Biochemist: What is the starting design, and how does it sit on its target?

Structural biologist: It is a 74-residue minibinder against a restriction endonuclease, or possibly one domain of it, from an unclassified Paenibacillus. All structures and outcomes here are computed, not measured, with each change judged by how a prediction scores the interface.

Biochemist: The target sequence is: MAESKGKMYEEYIKSFFEKWGNSLSIVLSKGELEWVEKQYKIVGASGMKWSFDIAFLVRDENGQEYKFIIEAKNYRTSKLTPGEVSELAGKISEINDIAGVILISSNDLSKNSELVASHHNFECWKMPFNEGDTSYLIINKELKLIQAFDEESYNTLNRVEEEYETIITYADGRIERLNL

The starting binder is: MSDDNILLKVTRIKKDDDGNVTTVEVALDEDNRLYISITRKKNDDDDDDDDDDDEEIFRALQKALYILLLLLQR

Predicted starting complex, target first:
């Protein structure tokens, strides 16, 4: 069972989306997660059979499908290069039904890599590869993609007894403590 | 993300019976970017306790995000 660290990172990302995909579908689309697949293969417009690290599909209430491609890069000491981002863009250009592309890295992207990714409207996420402690950075261009939270979900959340302390921090540094 | 760029941050923290601390944090910066952080700190060295609490953490994240959205509407 000797797996490369790259395969371990891909499995980590897949497991995250299997557990948390419905919570995050609000950020990416307004639907429910239908499937997650590692090593997703699809024939592009050129006739080439391309392979992507991870793909997932969400379906909204109207039956509309939104397919997302994830490319995961586990770099310890180097950063994803602009050329690597451009290569991904070339592969994506051959496929018509992609609603979004998420470039996930265990390390920071260079500024030039971020420029290329932004040009192609790729989402760039940083997901450190740590057991026991997990932190995520999600960068979203528009907050309004998060508006899918409905009143029924709110009422359900308010009924659940919980032991969480809630702290609100404002831009001026003021802190407010709530029990909701 | 930098703390000096944060417009609004909602942090939800729970310490369980074993002394484990779960922190869920949702923040919005001045560039209208959303940051989500989930941190679980294990103070018990018994490492066989992994993530059966994921549904609870999921609900805590949803509530943090909802609180953020409510505050932004005001």
């Amino acid at each position: 069972m000797a797996e490369s660290k790259g395969k371990m990172y891909e499995e980590y990302i897949k497991s995250f989306f299997e557990k948390w995909g419905n919570s995050l579908s609000i950020v990416l689309s307004k639907g429910e997660l239908e499937w997650v697949e590692k090593q997703y293969k699809i024939v592009g417009a050129s006739g080439m059979k391309w392979s992507f690290d991870i793909a997932f599909l969400v379906r909204d209430e109207n039956g509309q499908e939104y397919k997302f491609i994830i490319e995961a890069k586990n770099y310890r000491t180097s950063k994803l290069t602009p050329g690597e981002v451009s290569e991904l863009a070339g592969k994506i250009s051959e496929i018509n039904d992609i609603a979004g592309v998420i470039l996930i890295s265990s390390n920071d992207l260079s500024k030039n890599s971020e420029l290329v990714a932004s040009h192609h409207n790729f989402e760039c996420w940083k997901m450190p590869f740590n057991e026991g402690d997990t932190s995520y950075l999600i960068i979203n261009k528009e907050l309004k993609l998060i508006q899918a939270f409905d009143e029924e979900s709110y009422n359900t959340l308010n009924r659940v007894e919980e032991e969480y302390e809630t702290i609100i921090t404002y831009a001026d540094g003021r802190i407010e403590r709530l029990n909701l | 993300m930098s703390d000096d760029n944060i417009l609004l941050k909602v942090t939800r923290i729970k310490k369980d019976d074993d002394g484990n601390v779960t922190t869920v944090e949702v923040a919005l910066d001045e560039d209208n970017r959303l940051y989500i952080s989930i941190t679980r700190k294990k103070n018990d060295d018994d490492d066989d306790d992994d993530d059966d609490d994921d549904e609870e953490i999921f609900r805590a994240l949803q509530k943090a995000l909802y609180i953020l959205l409510l505050l932004l509407q005001r």

Structural biologist: The binder's first strand pairs with the target backbone from E165 to A171, and binder R12 forms a salt bridge with target E162. Its third strand lies near target Y136 and I138, while its helix rests against target W20, F149, Y154, L157 and Y164.

Biochemist: Take a binder mutant with Y to H at position 35, R to L at 40 and A to G at 60.

Structural biologist: It is inferior by the score, so the start remains the working design. Both third-strand positions, 35 and 40, only graze the target before and after. In the helix, glycine gives up alanine's packing on target Y164, and its flexibility may also cost something.

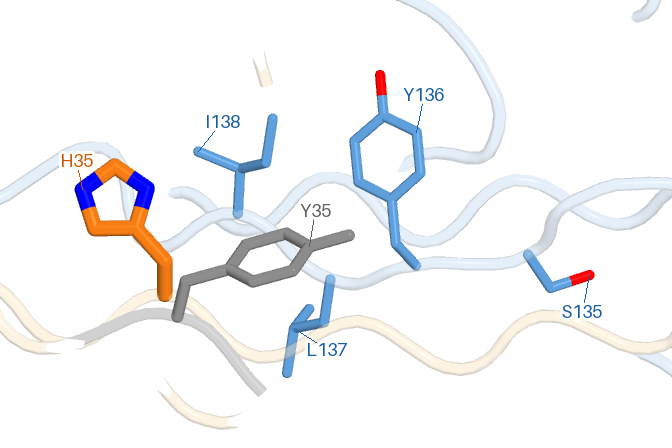
Y to H at binder position 35 near target L137 and I138, with the old side chain gray, the new one orange and target residues blue. The close-ups each come from a single predicted structure, whose polar contacts are dashed; a bond that most other predictions lack is treated as absent in the text.

Biochemist: What about S to L at 37, Y to M at 66 and L to Y at 69?

Structural biologist: The score is essentially unchanged, and the mutant is set aside. On the third strand, L37 now packs against target T134 and Y136. In the helix, M66 adds target S153 and L157 to its partners, and Y69 settles on F149. The added packing brings no net benefit.

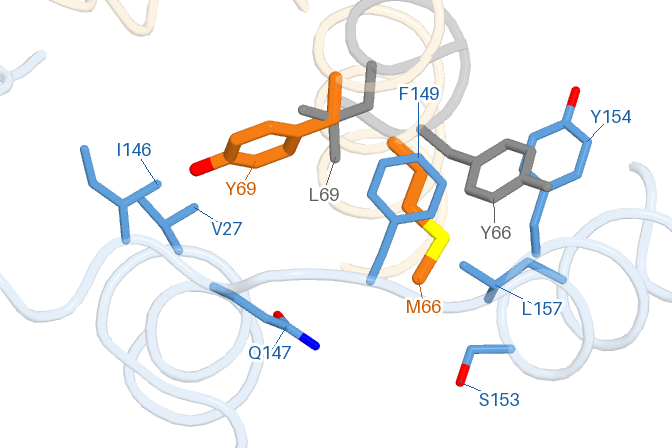
Y to M at 66 and L to Y at 69, with target F149, Y154 and L157.

Biochemist: And V to W at 10 with I to L at 57?

Structural biologist: The modelled interface deteriorates sharply, with no reliable placement of the binder. Originally, first-strand V10 just brushes target T166 and I167, and helical I57 brushes W20 and Y164. Tryptophan may be too bulky beside the paired strands, but there is no trustworthy structure to check.

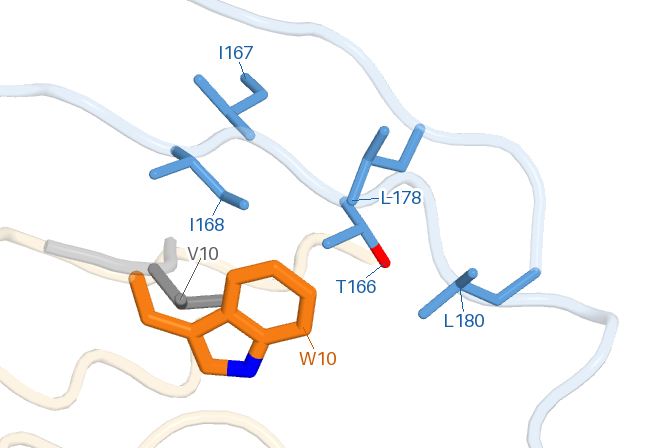
V to W at 10, with target T166, I167 and I168.

Biochemist: How about N to T at 32, Y to M at 35, K to R at 63 and L to Y at 70?

Structural biologist: That is far inferior by the score, again without a dependable pose. Of the original four, only helical K63 makes firm contacts, bridging to target E162 and packing on L180. Which substitution does the damage is unclear.

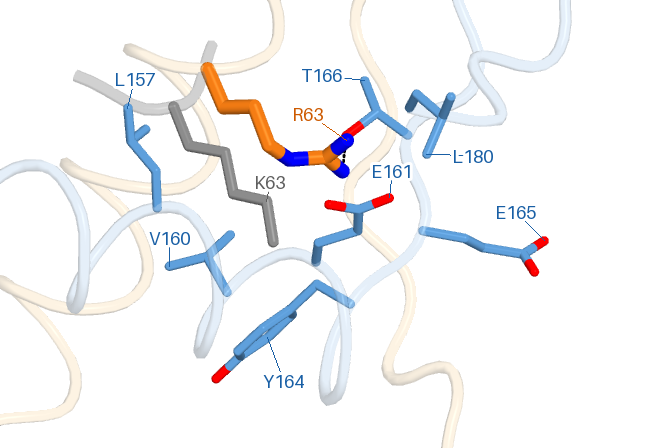
K to R at 63, with target E161, Y164 and L180.

Biochemist: Suppose I to S at 13, Y to H at 35, E to Q at 56 and Q to N at 73.

Structural biologist: The modelled interface improves, and this becomes the working design. S13 keeps the backbone hydrogen bond to target E165, which needs no particular side chain. H35 now hydrogen-bonds to target Y136 and packs on I138. In the helix, Q56 loosens from Y164 but removes a negative charge near an acidic target stretch, while position 73 stays out of contact. Histidine appeared in an inferior mutant too, so it cannot simply take the credit.

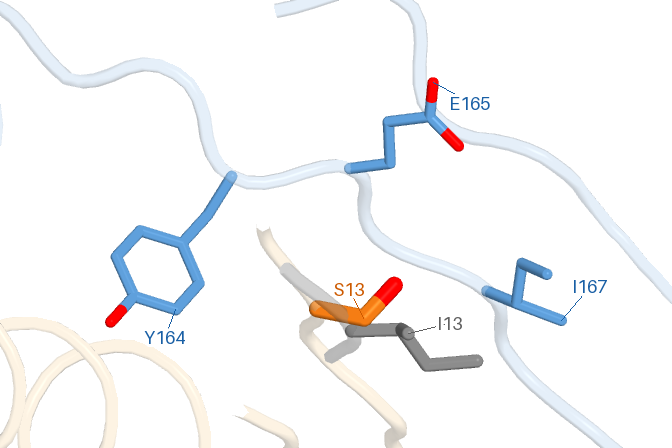
I to S at 13, beside target Y164, E165 and I167.

Biochemist: What follows from R to L at 33, K to F at 41 and L to I at 65?

Structural biologist: By the score, it is inferior to the working design. Third-strand residue 33 moves from target I138 to E142, F41 still packs on D133, and helical I65 picks up V27. Binder L34 trades its backbone bond with target I139 for one with K141, and binder I36 loses its bond to L137. The strand pairing seems to have slipped.

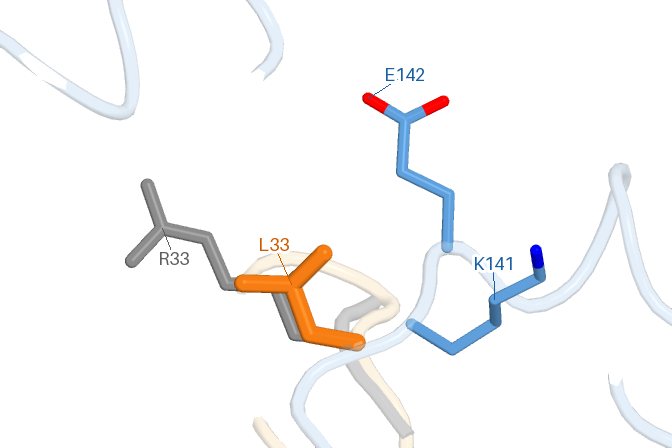
R to L at 33 near target K141 and E142, with the old binder laid onto the new pose.

Biochemist: And K to I at 14 with Q to V at 62?

Structural biologist: The modelled interface deteriorates greatly. First-strand I14 still packs on target E163 and Y164, but offers no positive charge to that acidic loop. V62 switches from target L157 to F149, and valine is a poor helix former. Either might matter, though the contacts alone hardly explain so large a drop.

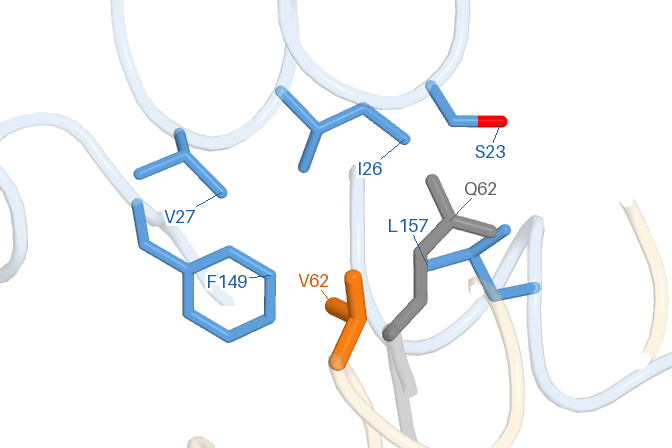
Q to V at 62, with target F149 and L157.

Biochemist: What of R to K at 33, A to G at 60 and L to F at 71?

Structural biologist: This mutant is markedly inferior by the score. K33 leaves target I138 for N140 and a salt bridge with E114. In the helix, G60 loses target Y164, and F71 moves from I168 to L178. Binder L34 again loses its backbone bond to I139, so disturbed pairing may outweigh the new salt bridge.

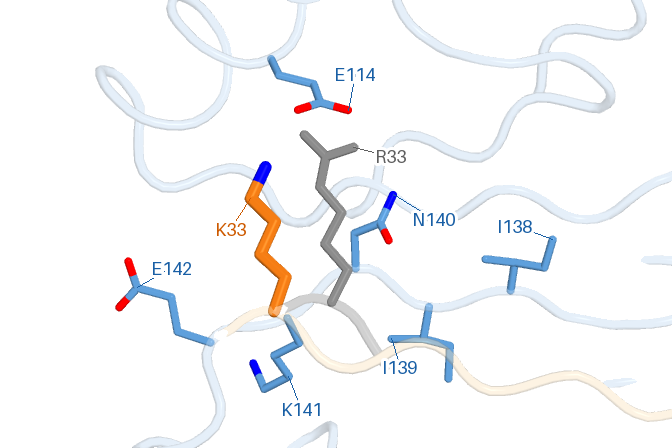
R to K at 33, with target E114, I138 and N140.

Biochemist: Consider L to R at 8, H to Q at 35, R to Q at 59 and K to R at 63.

Structural biologist: The modelled interface deteriorates. First-strand R8 still lies on target Y170, but Q35 lacks histidine's hydrogen bond to Y136. Along the helix, Q59 lets go of target L157, and R63 exchanges lysine's bonds to N158 and E162 for a salt bridge with E161 and packing on L180. Several modest losses may add up.

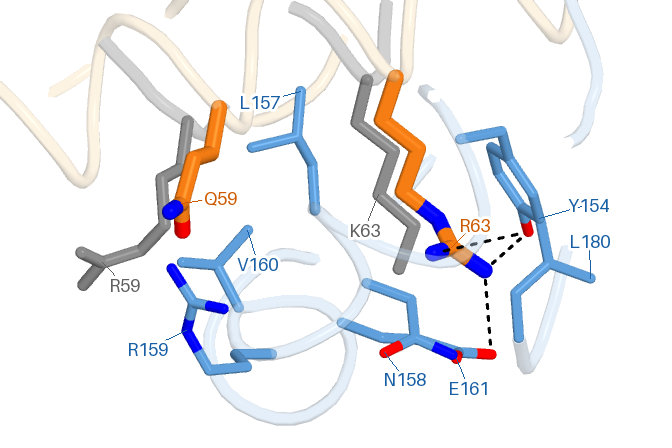
K to R at 63 and R to Q at 59, with target L157, N158 and E161.

Biochemist: How does T to F at 22, L to I at 34 and A to Y at 60 fare?

Structural biologist: It is inferior by the score. On the second strand, F22 loses threonine's contact with target Y164, although Y60 keeps alanine's. I34 retains its backbone bond and adds packing on target I139, K141 and I146. The larger rings may fit poorly around Y164, but that is only a guess.

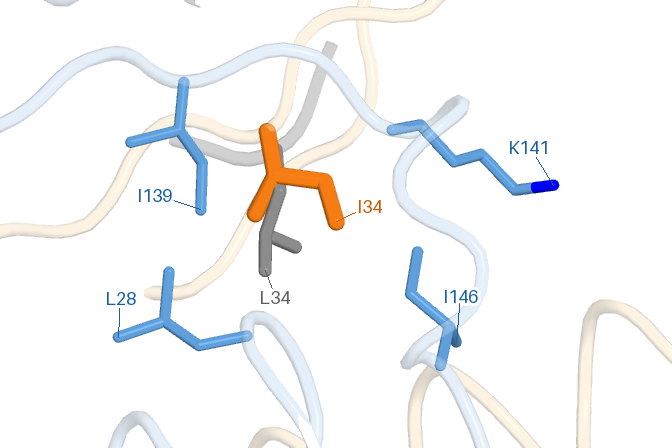
L to I at 34, with target I139, K141 and I146.

Biochemist: And H to I at 35 with A to Q at 60?

Structural biologist: Here the modelled interface deteriorates. Isoleucine cannot supply histidine's hydrogen bond to target Y136, and it only skims I138. Q60 keeps target Y164 and gains a hydrogen bond to E162, so the visible loss is at 35, though the two effects are not separated.

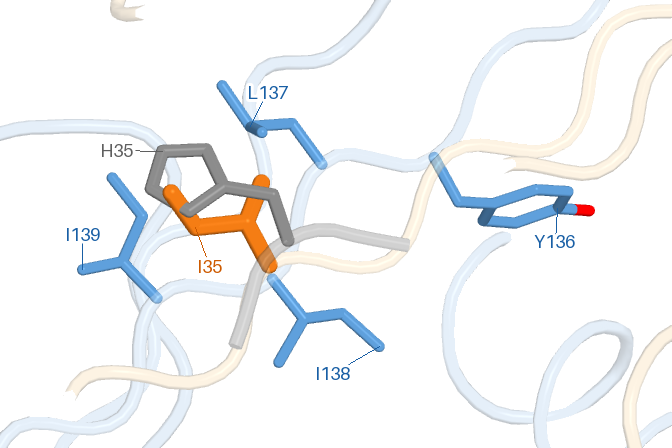
H to I at 35, beside target Y136 and I138.

Biochemist: What about R to K at 12, R to I at 33, K to S at 63 and L to S at 65?

Structural biologist: The score puts it far below the working design. First-strand K12 bridges to target E161 instead of E162, and short, neutral S63 also abandons E162, hydrogen-bonding to E161. I33 comes off target I138, while S65 merely grazes L145. Losing both salt bridges to E162 is one plausible cause.

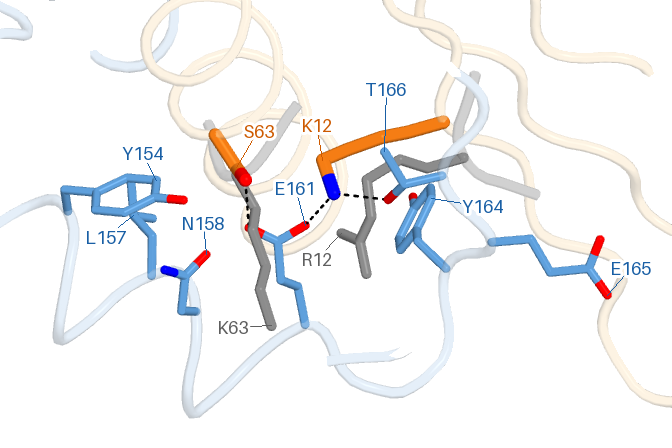
R to K at 12 and K to S at 63, with target N158, E161 and T166.

Biochemist: Take L to Y at 28 and L to R at 70.

Structural biologist: It is superior by the score and becomes the working design. On the second strand, tyrosine reaches target L143, where leucine had no stable contact. Helical R70 keeps the packing on target Y154 and adds a salt bridge to E151. Arginine suits such a spot, with a long stem for the ring and a charged tip for the acid. Either substitution could contribute.

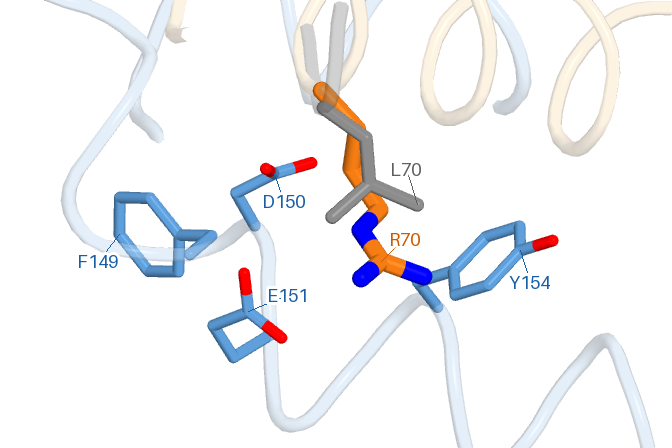
L to R at 70, with target E151 and Y154.

Biochemist: And K to P at 14, R to Y at 33, Q to G at 56 and N to Q at 73?

Structural biologist: The modelled interface deteriorates severely, and the binder shifts. P14 loses the salt bridge to target E163, and binder R12 detaches from T166. Y33 moves from target I138 and N140 to I139, K141 and E114. Positions 56 and 73 make little contact either way. Proline in a strand and glycine in a helix may both unsettle the fold.

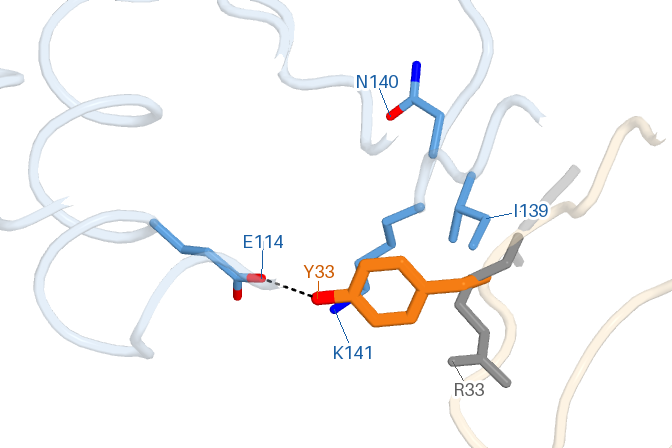
R to Y at 33 near target E114, I139 and K141, with the old binder laid onto the new pose.

Biochemist: How about R to Q at 33 and Q to K at 62?

Structural biologist: That mutant is inferior by the score. K62 keeps target L157 and adds I26, but Q33 holds only N140, losing I138. Beside it, binder L34 loses packing on target V27 and I139, and binder H35 its bond to Y136. The third strand appears to loosen.

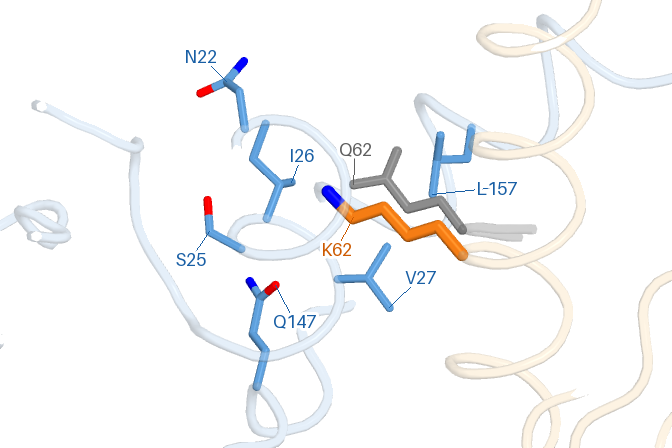
Q to K at 62, with target I26 and L157.

Biochemist: And Q to K at 62 with L to Y at 8?

Structural biologist: The score barely moves, so the working design stays. Y8 packs on target Y170 as leucine does. K62 adds target S23, I26 and a salt bridge to E32, while binder K14 loses its bridge to E163. Lysine seems tolerable at 62, which points toward position 33 in the previous mutant.

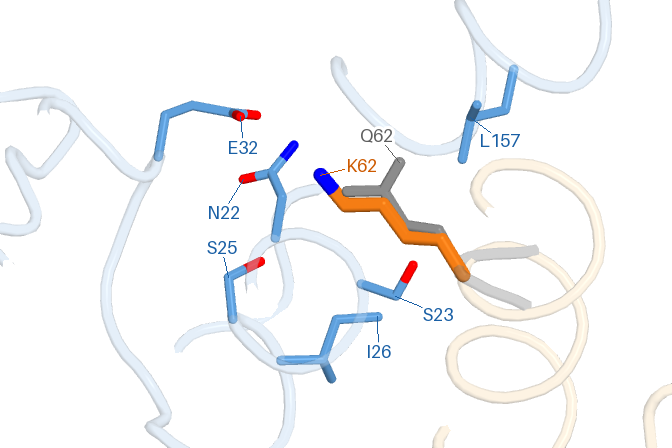
Q to K at 62, with target S23, I26, E32 and L157.

Biochemist: What happens with D to E at 18, F to A at 58 and Y to L at 66?

Structural biologist: The modelled interface improves, giving a new working design. Loop position 18 stays clear of the target. A58 sheds phenylalanine's packing on target N22 and S23 but keeps the backbone hydrogen bond to S23. L66 retains target Y154 and trades I26, S153 and L157 for V27 and F149, and binder L69 also gains V27. Smaller side chains may let the helix seat better against this hydrophobic patch.

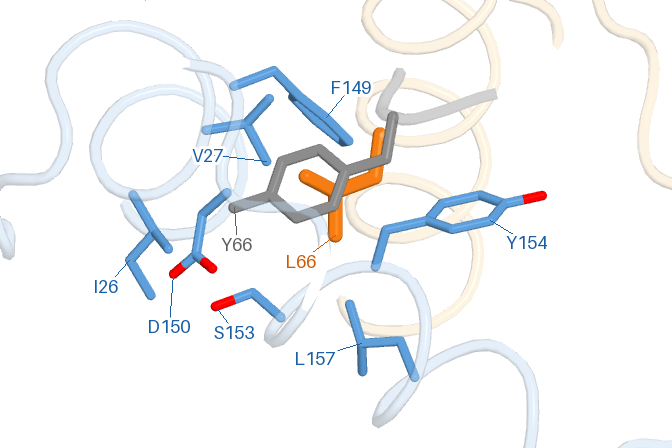
Y to L at 66, with target V27, F149 and Y154.

Biochemist: And L to P at 8, R to K at 12 and L to W at 65?

Structural biologist: By the score it is far inferior. P8 still touches target Y170, but neighbouring binder L7 loses its backbone bond to A171, perhaps because proline distorts the strand. K12 keeps arginine's contacts. Bulky W65 holds target V27 but loses L24, and binder Y28 loses its hydrogen bonds to the backbone of target K141 and L143.

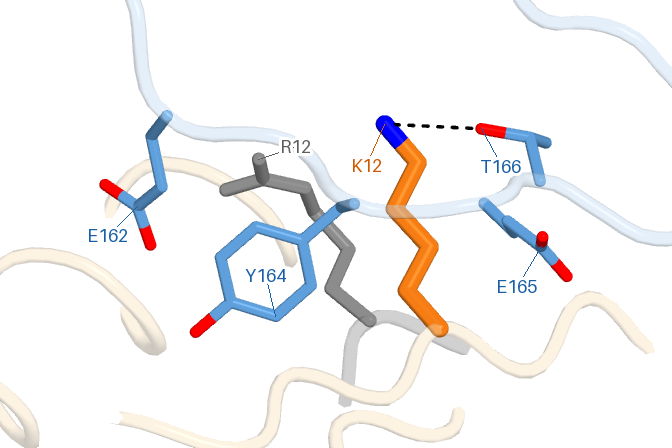
R to K at 12, with target Y164 and T166.

Biochemist: Which design comes out best overall?

Structural biologist: The working design, carrying S13, E18, Y28, H35, Q56, A58, L66, R70 and N73. It is far superior to the start by the score, and its interface is confidently predicted.

Its sequence is: MSDDNILLKVTRSKKDDEGNVTTVEVAYDEDNRLHISITRKKNDDDDDDDDDDDEQIARALQKALLILLRLLNR

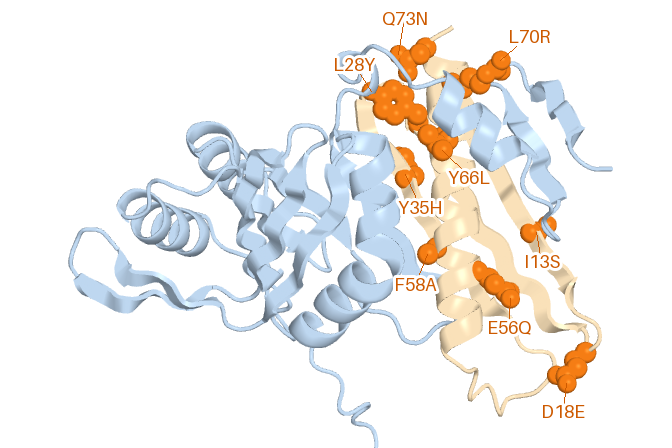
The whole final complex, with the target pale blue, the binder pale orange and side chains that differ from the start as orange spheres.

Biochemist: So what does this target want from a binder?

Structural biologist: The predictions favor two paired strands and a well-fitted helix. Binder positions 7, 9, 11 and 13 bond to the target backbone from A171 back to E165, and positions 32, 34, 36, 38 and 40 from K141 back to D133. Around them, they favor R12 at target T166, a positive K14 at E163, Y28 reaching K141 and L143, and R33 and H35 over I138.

In the helix, they favor alanines at 58 and 60, leucines at 65, 66 and 69 against the patch formed by target L24, V27, L143 and F149, and long basic side chains at 63 and 70 beside L157 and Y154. Packing may matter more than charge there, since neither keeps its salt bridge in the final model.

They disfavor mutants with proline in the first strand, glycine in the helix or tryptophan at 10 or 65, and every one that replaces R12, R33, A60, K63 or L65. Substitutions always came in groups, so these preferences are inferred. Extra contacts alone are a poor guide, especially when the strand pairing slips.